# Mutations in a minibinder against a putative Microbacterium nitroreductase

The target was a putative NAD(P)H nitroreductase from Microbacterium.

Target sequence: MSALEAMRDRRSWSKVTDLAPTGPELEAFVAAAGRVADHKTLRPWRIIEIRGSDRDLLARALNKADGKRGYSSKPRRAPLIIALVADVSSKKIPAWEQEAAASGVAHMLSLVLDEAGFGVFWRTDDNTRSKALAKAHGLHKGEVLLGWLYVGGKPQRSRPVRRKTVDAAKHISRMPGGKKGRKVDDVSL

Starting binder sequence: DAEKVRAIFAQIAEILKNPTPSKDELIEVILLFVTARYLMPLTSADFQDLQDENDAAIKELYAGDADYGVVKEMFESNLKAFEKAFEESQ

Modelled complex:
């Protein structure tokens, strides 16, 4: 499968089966996805594997961070949840570059999982960056959450998903910014 | 889907023809096995022994003193077992 085919066919999978990568398989997926370019091979990222009853720890933490009692129903939606962590502690590289590298790995991980037959849904929450969720995940100083990949097998029967095409011209501009938002095909006389 | 599974097995076999595979080539074999597993009509009970053998090969690949020749041989044996289980399921 080509990269173009994978990007074309990628979607968010809110409904998944109980099929998940094993621990050894997940390690191989992470090794493949971790080939994203970053500064000085810093690899400013890690993942937290959440399965089985560990999903209840997440479920309680999500509700607690939202000021609610009990357990969120969301973590039970997938057999595997991958918490995405960026390590922005390096003094050699700006923090935003470290988060960008970590986000790149998460997107690559989502694509390789999708190619292997797993449905992936990258969830975030208004409280993703809260101290409560950082504490519940055992984050070290200088680590931040990027959210969670909810992972399970693609259902055998699924609804077609229609996606809006991207109006690419609206997302392309020229330098300098004196006429901000100039289209790529804008011709100077 | 049976043609896709057989094509994946052929791709695995092609990579494993290299007598000295790289770690990257062996990682590609892992990803191909997982894709085949998703497409195969096996139940979890039929699959468990095959999956355990593949997990053992993956663990060997990530051992600190991994011998890629040993991992290659493990995947060659596992491929034969997967092929047999798949064709019996047809």
């Amino acid at each position: 499968m080509s990269a173009l085919e994978a990007m074309r066919d990628r979607r968010s999978w809110s409904k998944v089966t109980d099929l998940a990568p094993t621990g050894p398989e997940l390690e191989a997926f992470v090794a493949a996805a971790g080939r994203v370019a970053d500064h000085k091979t810093l690899r400013p990222w890690r993942i937290i594997e959440i399965r089985g009853s560990d999903r209840d720890l997440l479920a309680r933490a999500l509700n607690k961070a939202d000021g609610k009692r009990g357990y969120s129903s969301k973590p039970r939606r997938a057999p595997l949840i991958i918490a995405l962590v960026a390590d922005v502690s390096s003094k050699k590289i700006p923090a935003w570059e470290q988060e960008a590298a970590a986000s790149g790995v998460a997107h690559m991980l989502s694509l390789v999982l999708d190619e292997a037959g797993f449905g992936v849904f990258w969830r975030t929450d208004d409280n993703t960056r809260s101290k409560a969720l950082a504490k519940a995940h055992g984050l070290h100083k200088g680590e931040v959450l990027l959210g969670w990949l909810y992972v399970g097998g693609k259902p055998q029967r699924s609804r077609p998903v229609r996606r809006k095409t991207v109006d690419a011209a609206k997302h392309i501009s020229r330098m300098p910014g004196g006429k901000k938002g100039r289209k790529v095909d804008d011709v100077s006389l | 889907d049976a043609e896709k599974v057989r094509a994946i097995f052929a791709q695995i076999a092609e990579i494993l023809k290299n007598p000295t595979p790289s770690k990257d080539e062996l990682i590609e074999v892992i990803l191909l096995f997982v894709t085949a597993r998703y497409l195969m009509p096996l139940t979890s009970a039929d699959f468990q022994d095959l999956q355990d053998e593949n997990d053992a090969a993956i663990k060997e690949l990530y051992a600190g003193d991994a011998d890629y020749g040993v991992v290659k041989e493990m995947f060659e044996s596992n491929l034969k077992a997967f092929e047999k289980a798949f064709e019996e399921s047809q």

Every structure and outcome described here was predicted by computation, and none rests on a measurement of affinity.

## Round 1: L31I

Leu31, on the binder's second helix, lay against the target's Phe29 and was changed to isoleucine. The result was a large predicted gain, and this variant became the current lead.

Ile31 reached the target's Val112 as well as Phe29. Binder Ile27 also met target Ala28, while binder Tyr62 drew away from target Ala31. Leucine and isoleucine are the same size, so the benefit probably came from shape, with a branch nearer the backbone fitting this hydrophobic patch more closely.

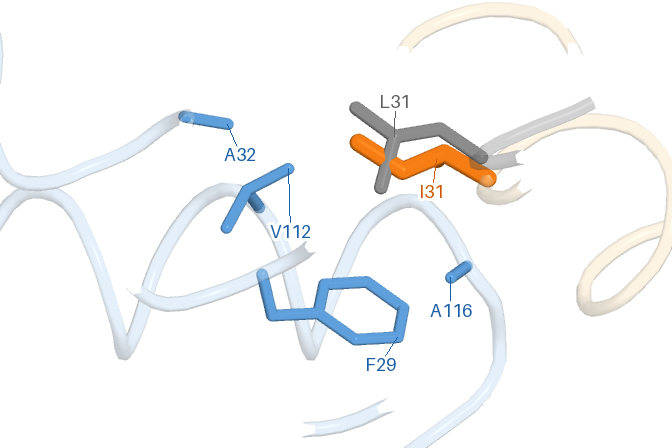
L31I is shown with the old side chain in gray, the new one in orange, and target residues Phe29, Ala32, Val112 and Ala116 in blue. Only one of the repeated predictions is pictured each time, with dashes for its possible hydrogen bonds; the text counts only contacts that most of the models share.

## Round 2: I31F and Y62I

Phenylalanine replaced Ile31, which touched target Phe29 and Val112, and isoleucine replaced Tyr62, a third-helix residue resting on target Glu27. The pair was computed to be unfavorable relative to the current lead.

Both new residues kept those partners, but binder Ile27 lost target Ala28 and binder Thr35 lost target Ala116. The larger ring may have pushed the second helix outward, although the two mutations' effects could not be separated.

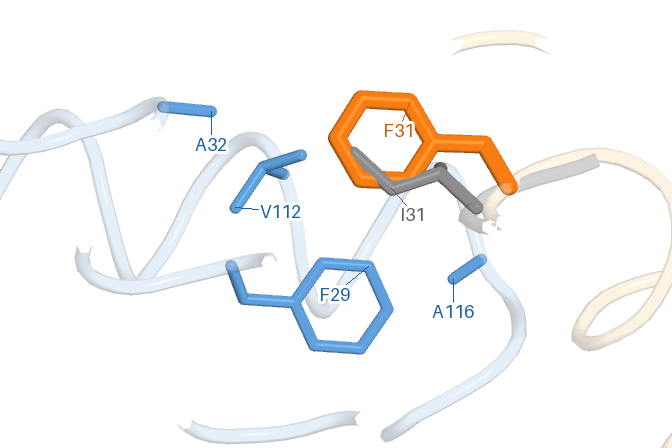
I31F is shown among target residues Phe29, Ala32, Val112 and Ala116.

## Round 3: I30N and V34I

The binder's Ile30, which contacted target Ala28, became asparagine. Its Val34, seated among target Glu25, Phe29 and Phe118, became isoleucine. A large predicted loss followed, and the binder could not be placed reliably on the target. A polar amide at a nonpolar contact, crowding at position 34, or both could have been responsible.

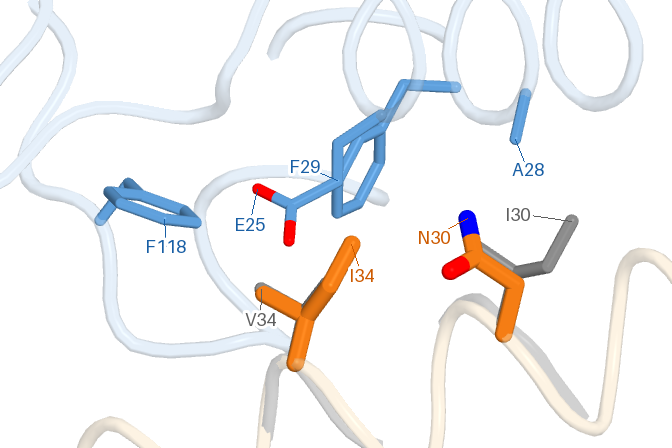
I30N and V34I are overlaid on the earlier design's pose, with target Glu25, Ala28, Phe29 and Phe118.

## Round 4: I31Y and V34R

Tyrosine and arginine replaced Ile31 and Val34, the binder residues that shared target Phe29. This combination was computed to be strongly unfavorable and yielded no dependable model of the complex. Both side chains were bigger and more polar than their predecessors, which plausibly suited the hydrophobic patch poorly.

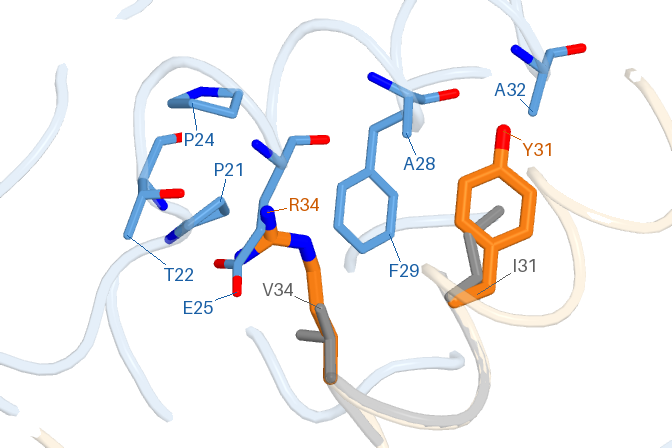
I31Y and V34R are overlaid on the earlier design's pose, near target Glu25, Ala28, Phe29 and Ala32.

## Round 5: D24E and I31V

Binder Asp24, which formed a salt bridge with target Arg35, was lengthened to glutamate. Binder Ile31, against target Phe29 and Val112, was shortened to valine. Together they gave a predicted loss.

Glu24 kept the salt bridge and also lay along the arginine, and Val31 retained both partners, but binder Ile27 parted from target Ala28. Valine may have filled the patch less completely, or the more flexible glutamate may have carried a cost.

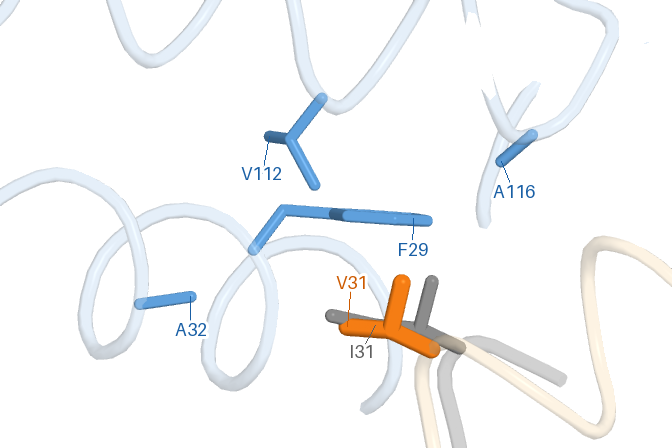
I31V is shown beside target Phe29, Ala32, Val112 and Ala116.

## Round 6: V34M and Y62D

Methionine took the place of Val34 among target Glu25, Phe29 and Phe118, and aspartate that of Tyr62 beside target Glu27. The predicted loss was large, and the binding geometry was left uncertain. Methionine may have been too long for the site, while aspartate would have brought a negative charge toward the target's Glu27.

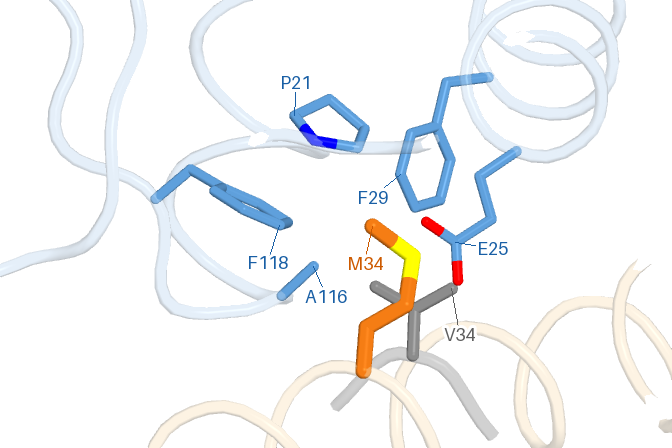
V34M is shown with target Pro21, Glu25, Phe29, Ala116 and Phe118.

## Round 7: I31F and Y62R

Ile31, the binder's contact with target Phe29 and Val112, again became phenylalanine, while its Tyr62, on target Glu27, became arginine. The variant was computed to be highly unfavorable, and no trustworthy arrangement emerged. Round 2 had shared I31F and lost less, suggesting that arginine suited position 62 even less than isoleucine did, despite the nearby acid.

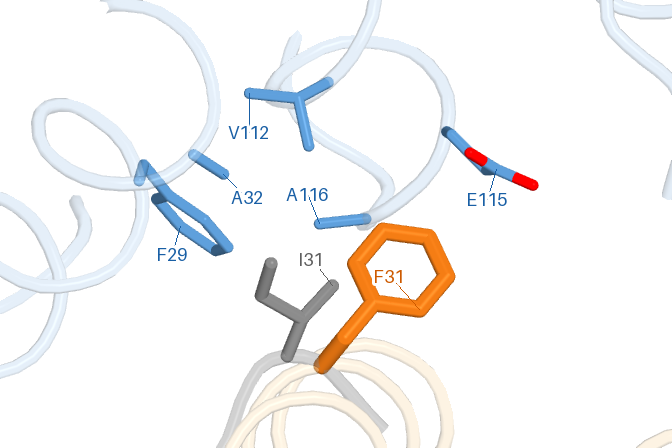
I31F is shown near target Phe29, Val112, Glu115 and Ala116.

## Round 8: I30A and Y62F

Binder Ile30, against target Ala28, was trimmed to alanine, and binder Tyr62, against target Glu27, lost its hydroxyl to become phenylalanine. The pair was computed to be strongly favorable, and both mutations joined L31I in the current lead.

Phe62 spread across target Glu27, Ala28 and Ala31. Ala30 only grazed target Ala28, which binder Ile31 now reached. Less bulk at position 30 may have let the helices settle closer, and a wholly nonpolar ring may have suited the target's alanines. Neither mutation was tested alone.

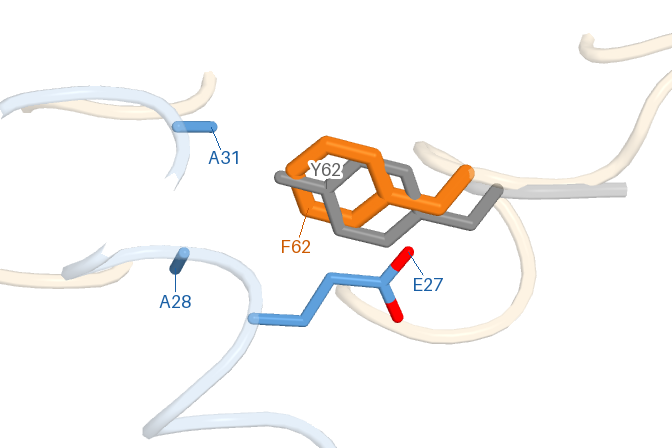
Y62F is shown with target Glu27, Ala28 and Ala31.

## Round 9: I27W and I58N

Tryptophan replaced Ile27, which lightly brushed target Ala28, Ala31 and Ala32, and asparagine replaced Ile58, which covered target Pro24, Glu25 and Ala28. The outcome was a large predicted loss, without a credible bound structure. The indole may have lacked room against the target helix, and the amide may have been a poor substitute for a hydrophobic contact.

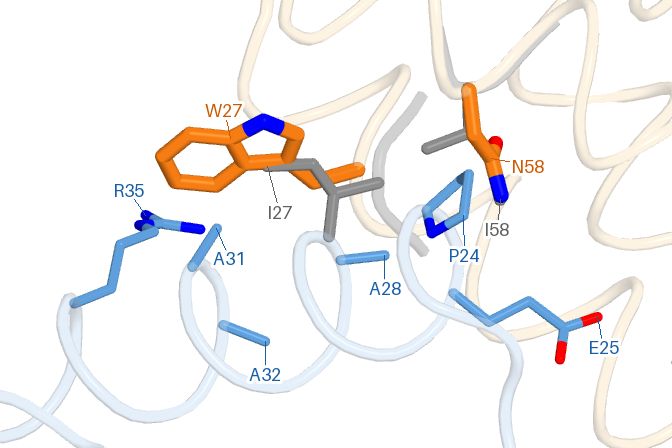
I27W and I58N are shown along target Pro24, Glu25, Ala28, Ala31 and Ala32.

## Round 10: I31Y and Q51H

Binder Ile31, now touching target Ala28, Phe29 and Val112, became tyrosine, and binder Gln51, against target Thr22, became histidine. These mutations were computed to be very unfavorable.

Tyr31 formed a hydrogen bond to target Glu115 but gave up Ala28, and His51 found no lasting partner. Binder Tyr38 gained a hydrogen bond to target Glu25, whereas binder Val34 lost target Phe118. The new polar bonds apparently did not make up for the disturbed packing.

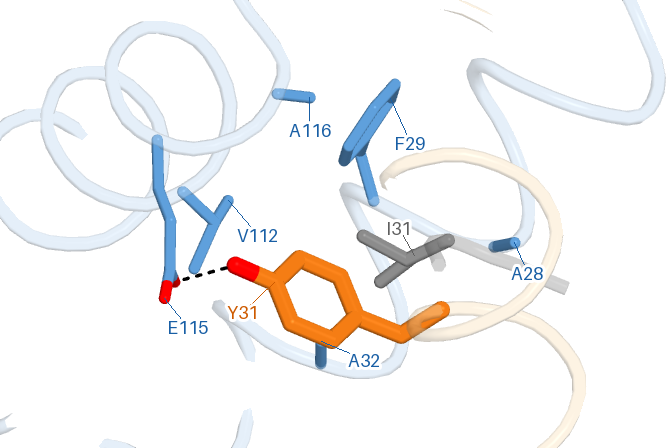
I31Y is shown among target Ala28, Phe29, Val112 and Glu115.

## Round 11: K59Y and F62R

Tyrosine was substituted for Lys59, which leaned on target Pro24, and arginine for Phe62, which spanned target Glu27, Ala28 and Ala31. A large predicted loss resulted.

Tyr59 stayed on the proline. Arg62 formed a salt bridge with target Glu27 but left both alanines. An exposed ion pair was probably worth less than the ring's packing, in keeping with round 7, although K59Y may have contributed.

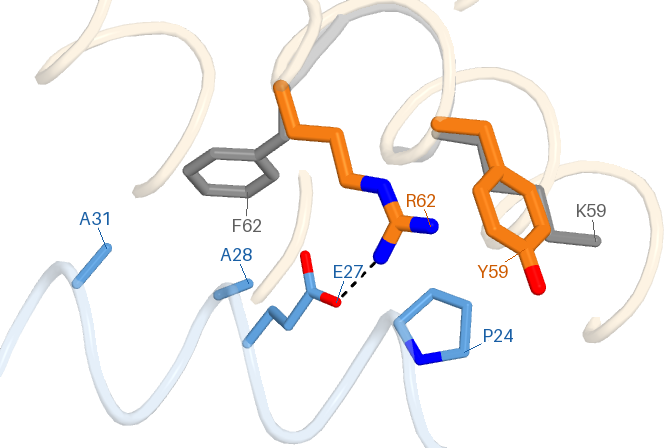
K59Y and F62R are shown with target Pro24, Glu27, Ala28 and Ala31.

## Round 12: I27T

Binder Ile27, in glancing contact with target Ala28, Ala31 and Ala32, was changed to threonine. The mutation was computed to be roughly neutral and was not kept. Thr27 rested against target Ala28, so a smaller branched residue seemed sufficient here.

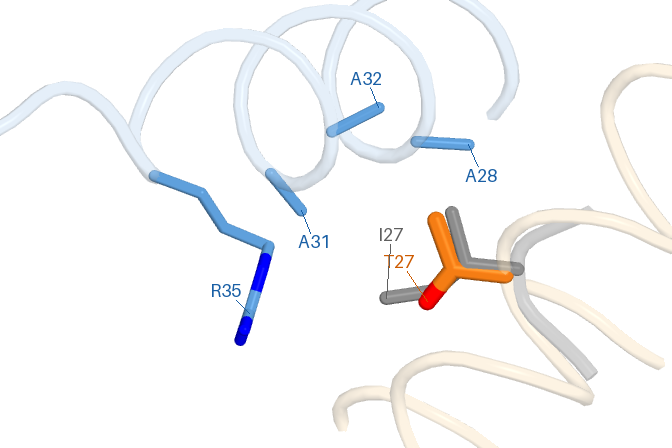
I27T is shown facing target Ala28, Ala31, Ala32 and Arg35.

## Round 13: D24Y

Tyrosine replaced Asp24, which lay against target Arg35 and paired with its charge. Predicted binding was essentially unchanged, and the current lead kept aspartate. Tyr24 still touched the arginine, without a salt bridge. Either the ring compensated or the bridge had contributed little.

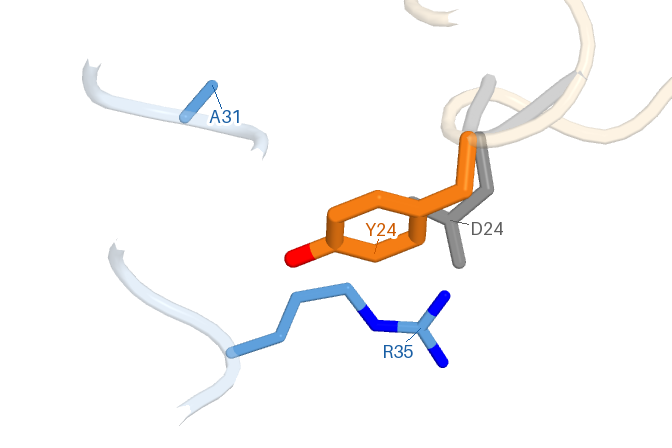
D24Y is shown next to target Ala31 and Arg35.

## Round 14: Y38N and Q51T

Binder Tyr38, then touching target Leu19, became asparagine, and binder Gln51, on target Thr22, became threonine. The pair brought a predicted gain and was carried into the current lead.

Asn38 formed a hydrogen bond to the backbone of target Ala116, while Thr51 only skimmed target Thr22 and Glu25. A short amide anchored to the main chain was a plausible source of the gain, but the threonine's share remained unknown.

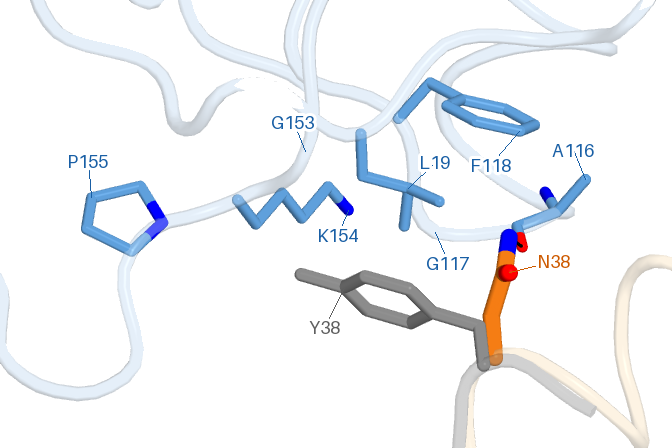
Y38N is shown near target Leu19, Ala116, Gly117 and Phe118.

## Round 15: E53K and E73R

Glu53 and Glu73, on the binder's third and fourth helices, had no persistent target contacts and became lysine and arginine. The charge reversals made no appreciable predicted difference and were not retained. The new residues also stayed clear of the target, which likely explained the tolerance.

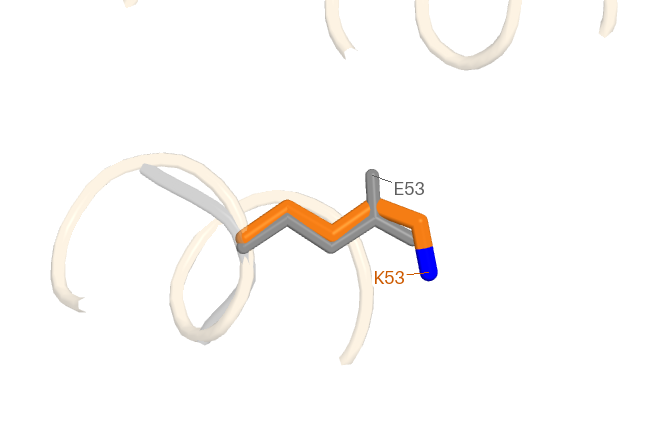
E53K is shown with no target residue near enough to be drawn.

## The design carrying I30A, L31I, Y38N, Q51T and Y62F

The round 14 variant ranked best overall, with a large predicted gain over the start and a confidently modelled interface.

Final binder sequence: DAEKVRAIFAQIAEILKNPTPSKDELIEVAILFVTARNLMPLTSADFQDLTDENDAAIKELFAGDADYGVVKEMFESNLKAFEKAFEESQ

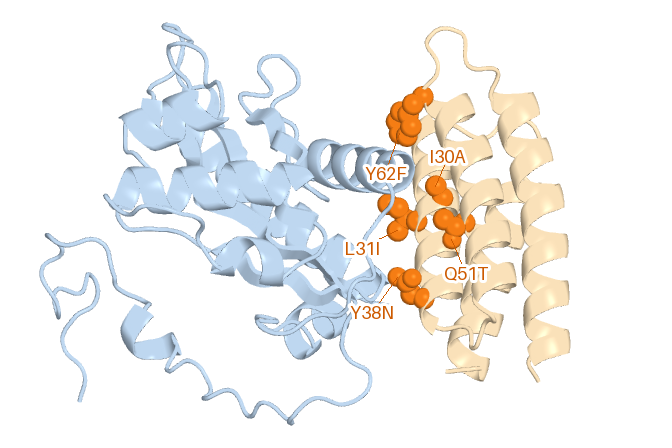
The whole final complex is shown with the target in pale blue, the binder in pale orange, and side chains that differ from the start as orange spheres.

## What the target wants from a binder

The predictions favored a compact hydrophobic center, with binder Ile31 against target Ala28, Phe29 and Val112, and binder Val34 against target Glu25, Phe29 and Phe118. Beside it, binder Ile58 covered target Pro24 and Glu25. Phenylalanine at binder position 62, paired with alanine at 30, suited the target's Ala28 and Ala31.

Polar contacts surrounded this center. Binder Asn38, favored together with Thr51, bonded to the target backbone. Binder Arg37 paired with target Glu25 and binder Asp55 hydrogen-bonded to target Thr22, though neither was varied. Binder positions 24, 27, 53 and 73 each tolerated a substitution.

The predictions disfavored variants with aromatic rings at binder position 31, anything larger than valine at 34, a charge at 62, asparagine at 30 or 58, or tryptophan at 27. All of these came from paired mutations, so the individual costs were uncertain. Variants that gained a hydrogen bond or salt bridge while giving up central nonpolar packing were computed to be unfavorable.